# Reshaping a minibinder for a VOC domain-containing protein

The target is a VOC domain-containing protein from the Nitrospinae/Tectomicrobia group.

Target sequence: MGKIGPSGKGGIMGVIGGYHHVHIVSPDPEAVARWLGEFLGGEVTGREEPRGARNVIVRIGEAALSIRTPRPSDKIIETEGARPFGLDHICFLVDDLKAMVERMRAGGVEIAEEIFAHSGGSDAAFVVGPENVLFELIQKK

Starting binder: MVSKNIYIDTAGLFAEANIFIENVKYTIYLVKATKFDEDKNEKYEVYVVSLYDKKGLQEDKDLKDLEEGFKIFEELIDKYSN

Here is the predicted structure of the unmutated complex.
Amino acid sequence: MGKIGPSGKGGIMGVIGGYHHVHIVSPDPEAVARWLGEFLGGEVTGREEPRGARNVIVRIGEAALSIRTPRPSDKIIETEGARPFGLDHICFLVDDLKAMVERMRAGGVEIAEEIFAHSGGSDAAFVVGPENVLFELIQKK
Amino acid sequence: MVSKNIYIDTAGLFAEANIFIENVKYTIYLVKATKFDEDKNEKYEVYVVSLYDKKGLQEDKDLKDLEEGFKIFEELIDKYSN
Repeated sequence: MGKIGPSGKGGIMGVIGGYHHVHIVSPDPEAVARWLGEFLGGEVTGREEPRGARNVIVRIGEAALSIRTPRPSDKIIETEGARPFGLDHICFLVDDLKAMVERMRAGGVEIAEEIFAHSGGSDAAFVVGPENVLFELIQKK
Repeated sequence: MVSKNIYIDTAGLFAEANIFIENVKYTIYLVKATKFDEDKNEKYEVYVVSLYDKKGLQEDKDLKDLEEGFKIFEELIDKYSN
């Protein structure tokens, strides 16, 4: 059911903001959080254990990611680099794409796609993070 | 082989150990975590020592203070490095 807004008018139920966060499932959430800190400037803001899964909560800029262990009910498949139908990548805006890509390369990060011209006058690149998660990095002009 | 890192206060991570035995890697962490008490509807903080292998979390223990945390951290290192 919808809620009545502050003005007293009826409204419709709906999404009230952008997406709140993304979850990454990992056998070692601390290792993923370290990677996010080292390469994407992530900051651990907390650790929680809801419903039997260890969660490490990481903030990257204004975005939140939660990295959790599998739950007993999860059906986890190791893909060996294959990409099933579903969520393809996570994208972040960055201030200096060239410097970030070179720093990531020097740190051993796989560069899936080198810097290219993106729509709207931006440059972009793709890198492979832990658990084969694909990250797109975009620098706006 | 065993490597050990001790931190004074790195965003709630206090210690990490990596144990490598015959192509098996174990990682042990000592962290501060938040849990939720459903009866009181309140969050509370604990120290957690946990052991991971490539399949994920294999064991952990909640402790009330950091001194006990380090004791259990060292005990797990001994358990998995022998």

Nothing here is measured in a lab: every structure and every outcome is a computed prediction.

## The binder's sheet and neighboring loops

The binder's loop residue Leu13 and strand residue Lys32 graze the target's Arg47, while strand residue Tyr52 rests on the target's Pro27, Asp28, Pro29 and Thr69. Should p.Leu13Tyr+p.Lys32Arg+p.Tyr52Phe count as a predicted gain in binding?

No, it ranks far worse, with no reliable pose. Losing Tyr52's hydroxyl may matter, but three simultaneous swaps obscure the cause.

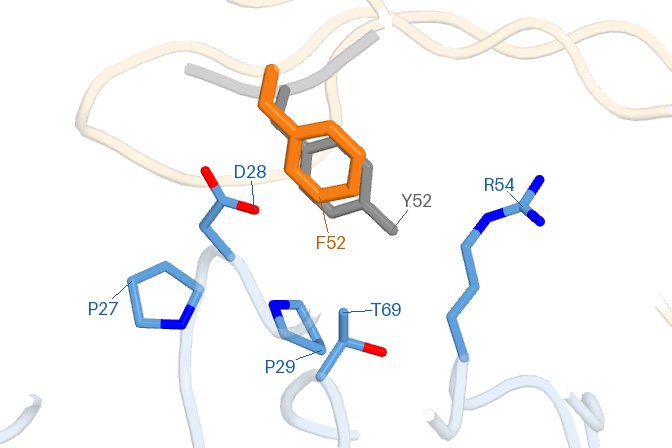
Binder swap p.Tyr52Phe near target Pro27, Asp28, Pro29 and Thr69, with the old side chain gray, the new one orange and target residues blue. These views use one predicted model apiece and draw its polar contacts as dashes; some don't hold up in repeat predictions, and the text doesn't count them.

On the binder's strands, Val31 lies against the target's Arg47 and Lys43 pairs with its Glu48; loop residue Gly56 brushes target Pro27. With p.Val31Tyr+p.Lys43Tyr+p.Gly56Glu, would the modelled complex be more or less stable?

Much less stable, with no dependable placement. Crowding at position 31 or the removed salt bridge could contribute.

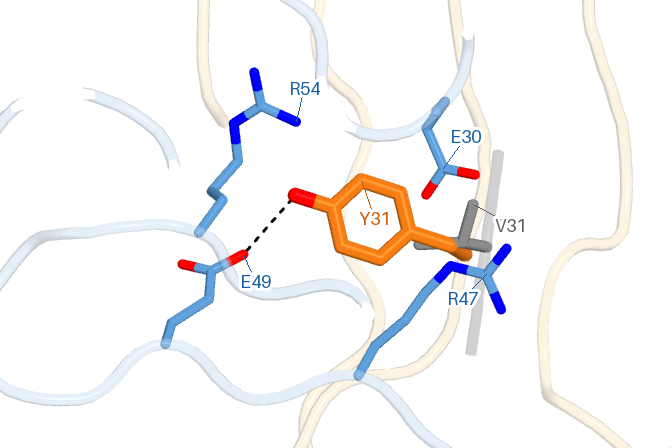
Binder swap p.Val31Tyr near target Glu30, Arg47, Glu49 and Arg54.

Binder Leu13 skims the target's Arg34 and Arg47, and strand residue Ala33 leans on that same Arg47. Does p.Leu13Phe+p.Ala33Val cost any predicted binding?

No, it brings a large gain and becomes the working design. Phe13 meets target Glu30 and Arg47, while Val33 reaches target Arg47, Glu48 and Arg54. Both plausibly cover the greasy stems of these charged side chains.

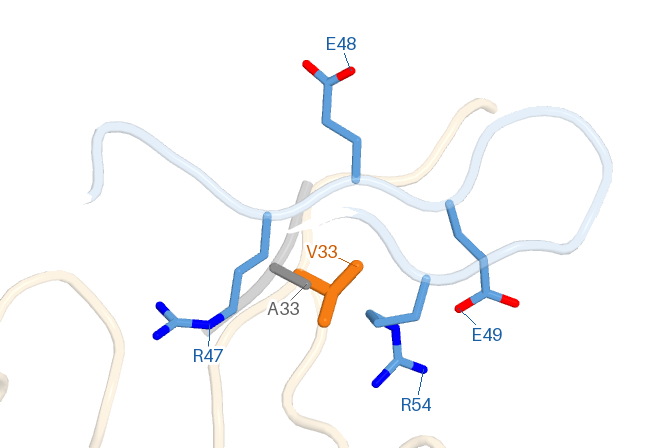
Binder swap p.Ala33Val near target Arg47, Glu48, Glu49 and Arg54.

Binder loop residue Gly12 now grazes the target's Arg47, strand residue Thr34 hydrogen-bonds to it backbone to backbone, and Tyr52 covers target Pro27 and Asp28. Is p.Gly12Asp+p.Thr34Gln+p.Tyr52Phe expected to make the binder stick better?

No, it fares far worse and finds no convincing pose. Perhaps the loop needs glycine's flexibility, though Phe52 is again a suspect.

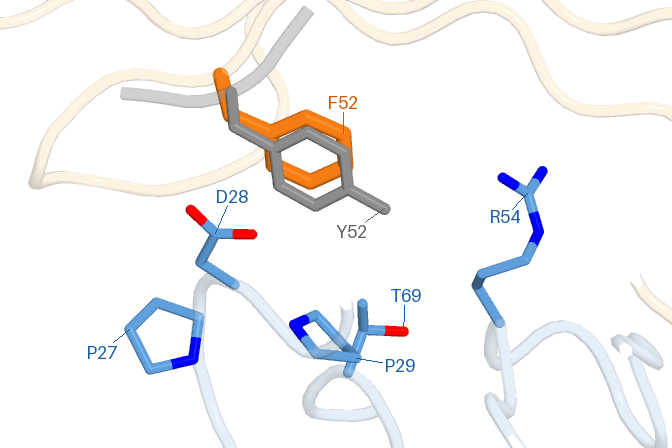
Binder swap p.Tyr52Phe, laid onto the earlier pose, near target Pro27, Asp28 and Pro29.

Beyond Thr34's backbone bond, binder Lys43 only brushes target Glu48, and loop residue Lys54 target Pro27. Does p.Thr34Trp+p.Lys43His+p.Lys54Tyr damage the modelled interface?

Yes, predicted binding suffers. Trp34 keeps the bond and adds contact with target Glu48, His43 has no lasting contact, and Tyr54 stays peripheral. Removing two lysines may weaken attraction to an acidic surface.

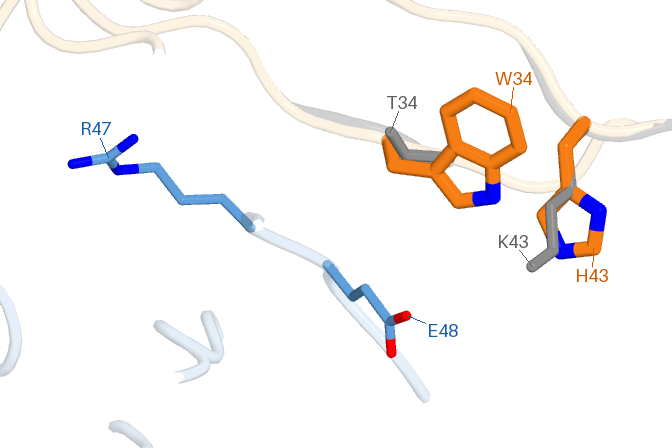
Binder swaps p.Thr34Trp+p.Lys43His near target Arg47 and Glu48.

Binder Phe13 sits on target Glu30 and Arg47. On the binder's strands, Phe36 has no steady partner and Val48 hardly reaches target Arg54. Where does p.Phe13Leu+p.Phe36Glu+p.Val48Ala land relative to the working design?

Above it in the predictions, so it takes over. Leu13 makes only glancing contact, and Glu36 and Ala48 add nothing, leaving the gain unexplained. Phe13 is dispensable here, which points toward Val33 in the earlier improvement.

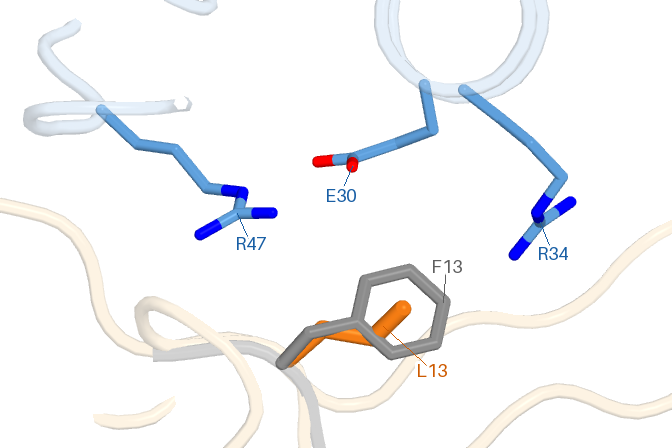
Binder swap p.Phe13Leu near target Glu30, Arg34 and Arg47.

## Around the target's Asp28 and Arg54

Binder strand residue Tyr29 hydrogen-bonds to target Asp28 and lies over it and Glu30. On the next strand, Ala48 grazes target Arg54 and Ser50 hydrogen-bonds to it. Is p.Tyr29Asp+p.Ala48Asn+p.Ser50Arg a predicted gain-of-binding variant?

No, the loss is large and the pose unresolved. Repulsion is plausible twice: Asp29 would face target acids, and Arg50 a target arginine.

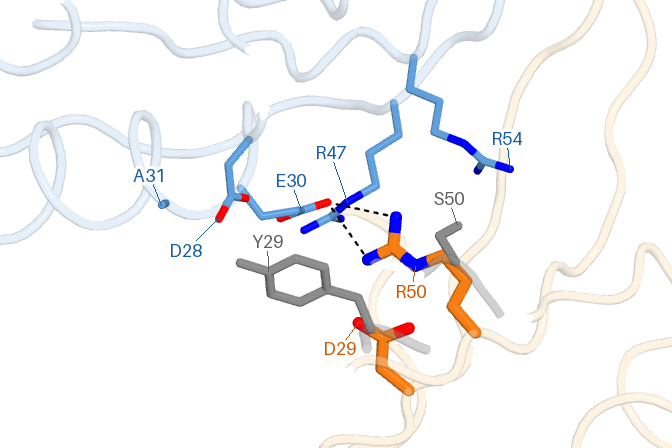
Binder swaps p.Ser50Arg+p.Tyr29Asp near target Asp28, Glu30 and Arg54.

Binder loop residue Ala11 touches target Val44 and bonds through its backbone to target Arg47. Val33 nestles among target Arg47, Glu48 and Arg54, with Ala48 at the fringe. Would p.Ala11Val+p.Val33Leu+p.Ala48Val make the modelled complex more or less stable?

Less stable. Val11 keeps the bond but leaves target Val44, Leu33 loses target Glu48, and Val48 remains marginal. Binder Lys35 and Tyr52 also lose packing, suggesting that the larger side chains disturb the fit.

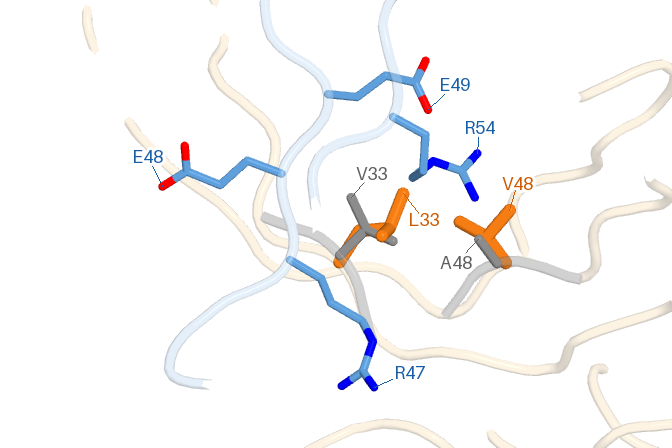
Binder swaps p.Val33Leu+p.Ala48Val near target Arg47, Glu48 and Arg54.

## Along the target's Arg47 strand

Binder Ala11 still contacts target Val44 and Arg47, while strand residue Ile21 has no regular target contact. Does p.Ala11Pro+p.Ile21Thr cost anything in predicted binding?

No, binding roughly holds, and the working design stays. Pro11 leaves target Val44 but keeps the backbone bond, which presumably uses its carbonyl. Elsewhere, binder Lys43 pairs with target Glu48 while Lys35 loses packing on target Glu49.

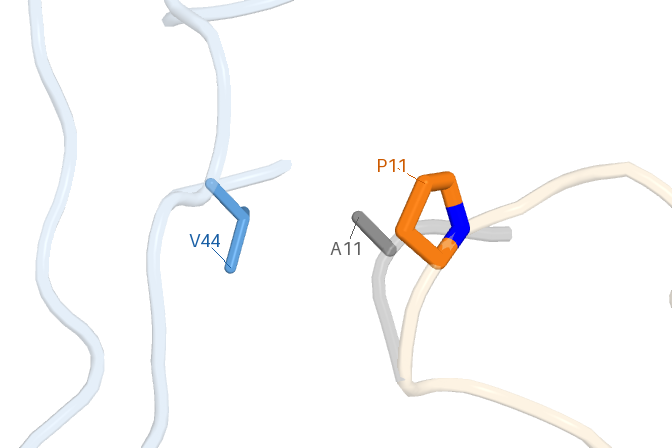
Binder swap p.Ala11Pro near target Val44.

Binder Lys32 skims target Arg47, beside Val33 and its three target neighbors. Should we expect p.Lys32Gln+p.Val33Thr to make the binder stick better?

No, it ranks far worse. Gln32 stays marginal, while Thr33 hydrogen-bonds to the backbone of target Arg47 and Glu48. Binder Thr34 gains a backbone bond too, but Gly12 and Ser50 lose their bonds to target Arg47 and Arg54. The new hydroxyl may pull the strand into a poorer alignment.

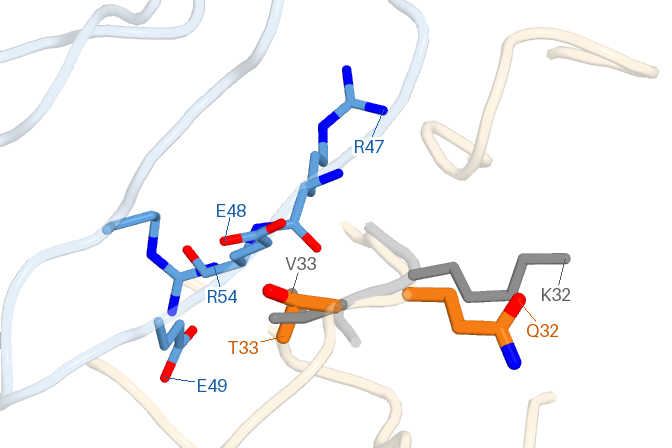
Binder swaps p.Val33Thr+p.Lys32Gln near target Arg47, Glu48, Glu49 and Arg54.

Binder strand residues Glu16 and Lys35 form salt bridges with target Arg34 and Glu49, respectively, and Lys43 brushes target Glu48. Does p.Glu16Leu+p.Lys35Leu+p.Lys43Met damage the predicted interface?

Yes, severely, and no trustworthy pose emerges. Hydrophobic replacements cannot pair with those charges, a likely reason.

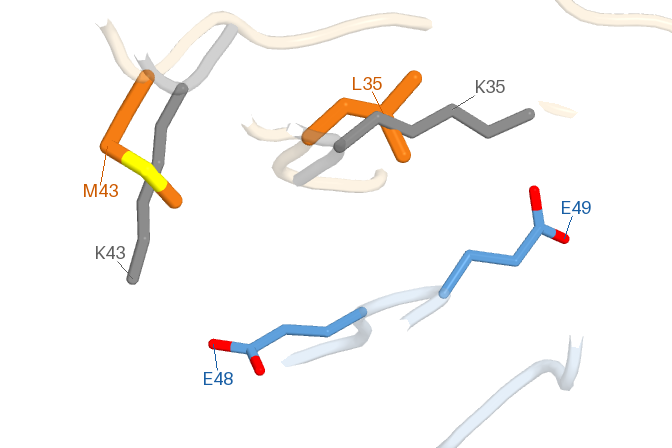
Binder swaps p.Lys35Leu+p.Lys43Met, laid onto the earlier pose, near target Glu48 and Glu49.

## The target's Pro27 to Glu30 patch

Binder Tyr52 covers target Pro27, Asp28 and Pro29; Gly56 grazes target Pro27, and Leu13 target Arg34 and Arg47. Where does p.Leu13Glu+p.Tyr52Phe+p.Gly56Asp land in the predictions?

Far below the working design, without a credible pose. Added acids may be repelled by this patch. Phe52 has again accompanied a large loss, though never alone.

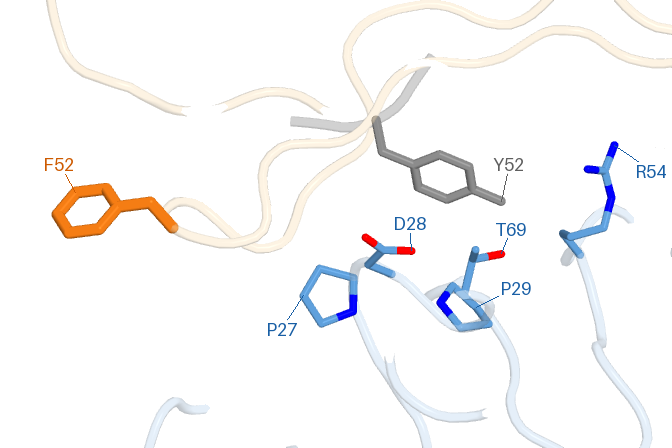
Binder swap p.Tyr52Phe, laid onto the earlier pose, near target Pro27, Asp28 and Pro29.

Binder Tyr29 and Tyr52 share the target's Pro27 to Glu30 stretch, while loop residue Glu38 has no steady contact. Does p.Tyr29Trp+p.Glu38Leu+p.Tyr52Val qualify as a predicted gain?

No, it loses heavily. Trp29 gives up target Asp28 for target Pro29, Arg54 and Thr69, while Val52 rests only on that threonine. Binder Gly12 loses its bond to target Arg47, suggesting that the whole binder shifts.

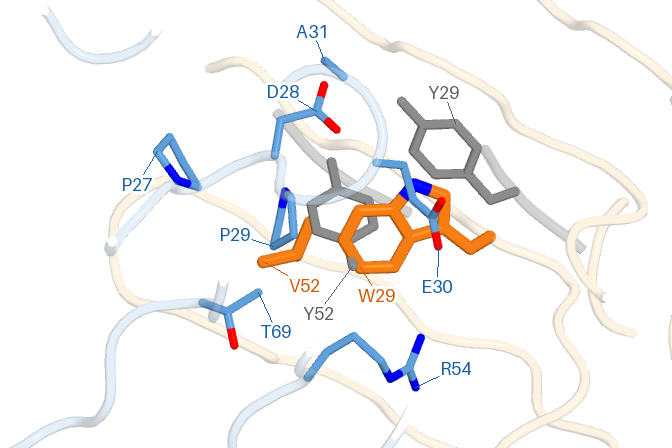
Binder swaps p.Tyr29Trp+p.Tyr52Val near target Asp28, Pro29, Arg54 and Thr69.

Binder Val31 leans on target Arg47, strand residue Thr27 skims target Asp28, and loop residue Lys55 skims target Pro27. Would p.Thr27Val+p.Val31Phe+p.Lys55Asp leave the modelled complex more or less stable?

Much less stable. Val27 and Asp55 stay peripheral. Phe31 adds target Glu30 and Arg54, but binder Gly12's bond and some Lys35 and Tyr52 packing vanish. As with tyrosine here, the ring may be too bulky.

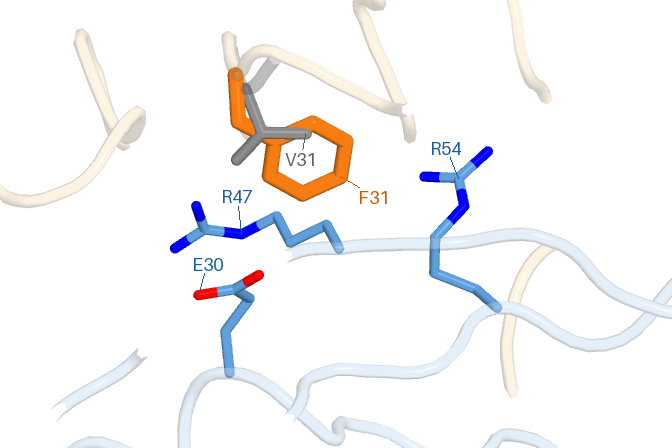
Binder swap p.Val31Phe near target Glu30, Arg47 and Arg54.

Binder Tyr29 holds target Asp28 and Glu30, Glu38 has no partner, and loop residue Asp53 brushes target Pro27. Does p.Tyr29Glu+p.Glu38Arg+p.Asp53Gly cost any predicted binding?

Yes, a great deal. Arg38 and Gly53 hardly reach the target. Glu29 pairs with target Arg54 but abandons target Asp28 and sits beside target Glu30, where repulsion may outweigh the new bridge.

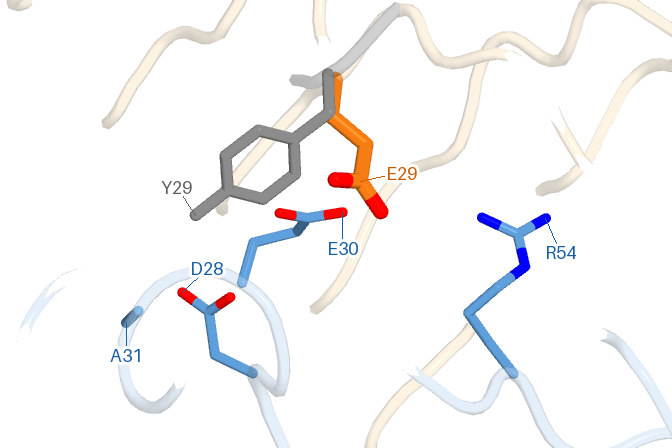
Binder swap p.Tyr29Glu near target Asp28, Glu30 and Arg54.

## The binder's loops and the interface rim

Binder Ala11 contacts target Val44 and Arg47; loop residue Ile8 and helix residue Leu76 make no lasting target contact. Is p.Ile8Val+p.Ala11Pro+p.Leu76Met expected to make the binder stick better?

Yes, predicted binding improves, and this becomes the working design. Pro11 keeps the backbone bond, and no new contact explains the gain. Proline may stiffen the loop, but it was neutral alongside Thr21, so Val8 or Met76 may contribute.

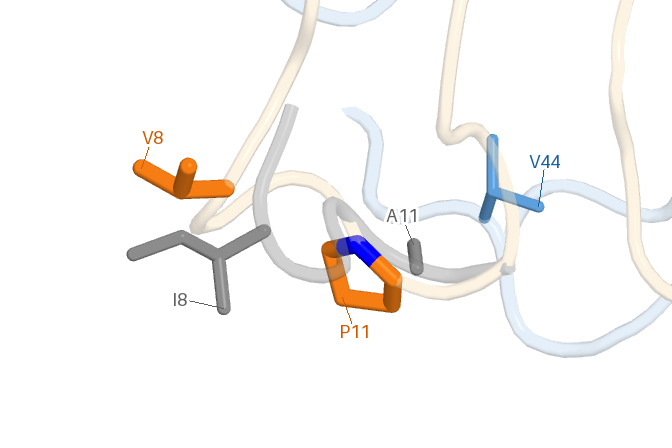
Binder swaps p.Ala11Pro+p.Ile8Val near target Val44.

Binder Tyr52 now rests on target Pro29, and Lys54 grazes target Pro27. Does p.Tyr52Trp+p.Lys54Arg damage the modelled interface?

Yes, badly. The binder's new arginine stays peripheral, while Trp52 spreads onto target Pro27, Arg54 and Thr69. Binder Ser50 loses its hydrogen bond and Asp62 nears target Glu49, so the larger ring may displace a better arrangement.

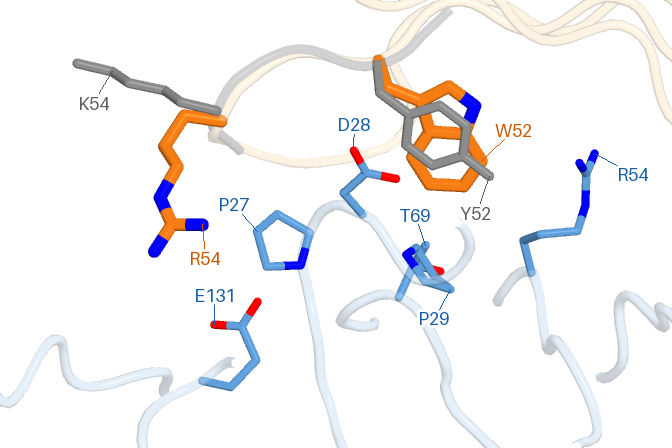
Binder swaps p.Tyr52Trp+p.Lys54Arg near target Pro27, Pro29, Arg54 and Thr69.

Binder strand residue Asp60 pairs with target Arg54 while lying near target Glu49. Leu13 skims target Arg47, and Lys55 target Pro27 and Pro70. Where does p.Leu13Thr+p.Lys55Leu+p.Asp60Gln land in the predictions?

Far below the working design. Thr13 hydrogen-bonds to target Arg47 and Gln60 to target Glu49 and Arg54, while Leu55 stays marginal. However, target Arg54 loses both its salt bridge and binder Val33's packing, perhaps a poor trade.

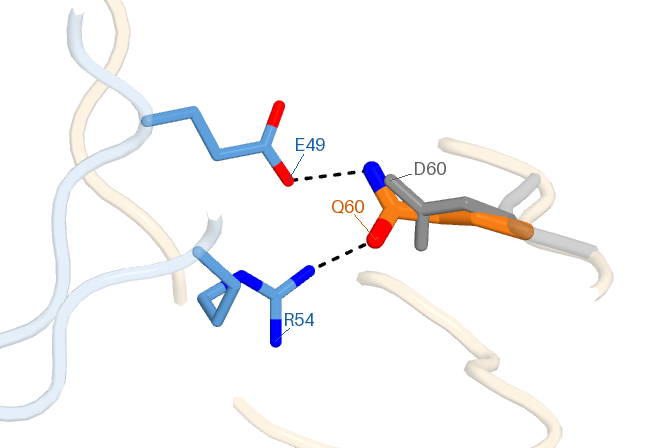
Binder swap p.Asp60Gln near target Glu49 and Arg54.

Binder Leu13 grazes target Arg47, Thr34 bonds to that residue's backbone, and Lys35 pairs with target Glu49. Should p.Leu13Phe+p.Thr34Tyr+p.Lys35Arg be considered a predicted gain?

No, it is a large loss. Phe13 regains target Glu30 and Arg47, and Tyr34 keeps the backbone bond. Arg35 keeps the salt bridge but approaches target Arg54, so repulsion may contribute.

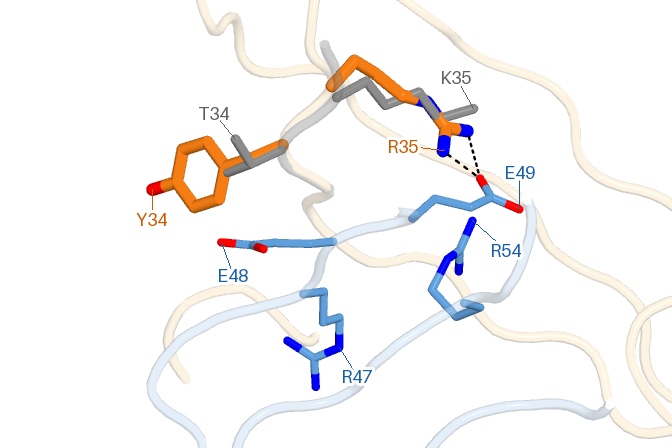
Binder swaps p.Thr34Tyr+p.Lys35Arg near target Arg47, Glu49 and Arg54.

## What this target wants

The best design carries p.Ile8Val+p.Ala11Pro+p.Ala33Val+p.Phe36Glu+p.Val48Ala+p.Leu76Met and ranks far above the start, with a confidently predicted interface.

Final binder: MVSKNIYVDTPGLFAEANIFIENVKYTIYLVKVTKEDEDKNEKYEVYAVSLYDKKGLQEDKDLKDLEEGFKIFEEMIDKYSN

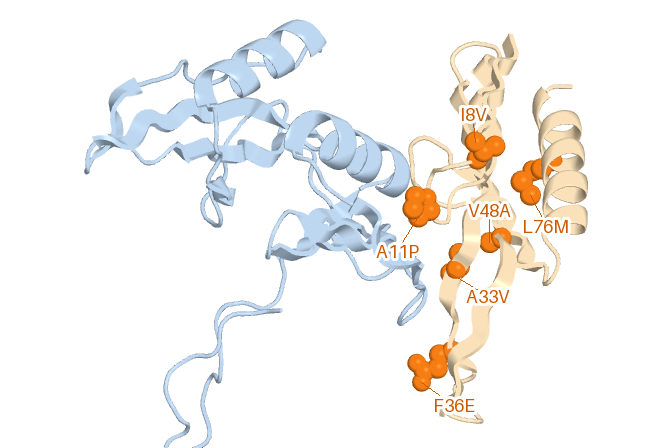
The final complex, with the target pale blue, the binder pale orange and side chains that differ from the start as orange spheres.

The predictions favor a binder that grips the target's Arg47 through backbone bonds from positions 11, 12 and 34, supported by compact, hydrophobic valines at 31 and 33. They favor the binder's Tyr29 and Tyr52 against the target's Asp28 to Glu30 patch. Around these, binder Glu16 pairs with target Arg34, binder Lys35 with target Glu49, and binder Ser50 and Asp60 with target Arg54.

Since swaps always came in groups, the warnings for single positions are inferences. The predictions disfavor rings at binder positions 31 and 34, a longer or polar side chain at 33, replacing either tyrosine, removing salt bridges and introducing like-charge neighbors. Extra contacts repeatedly fail to help when existing hydrogen bonds or charge pairs are lost.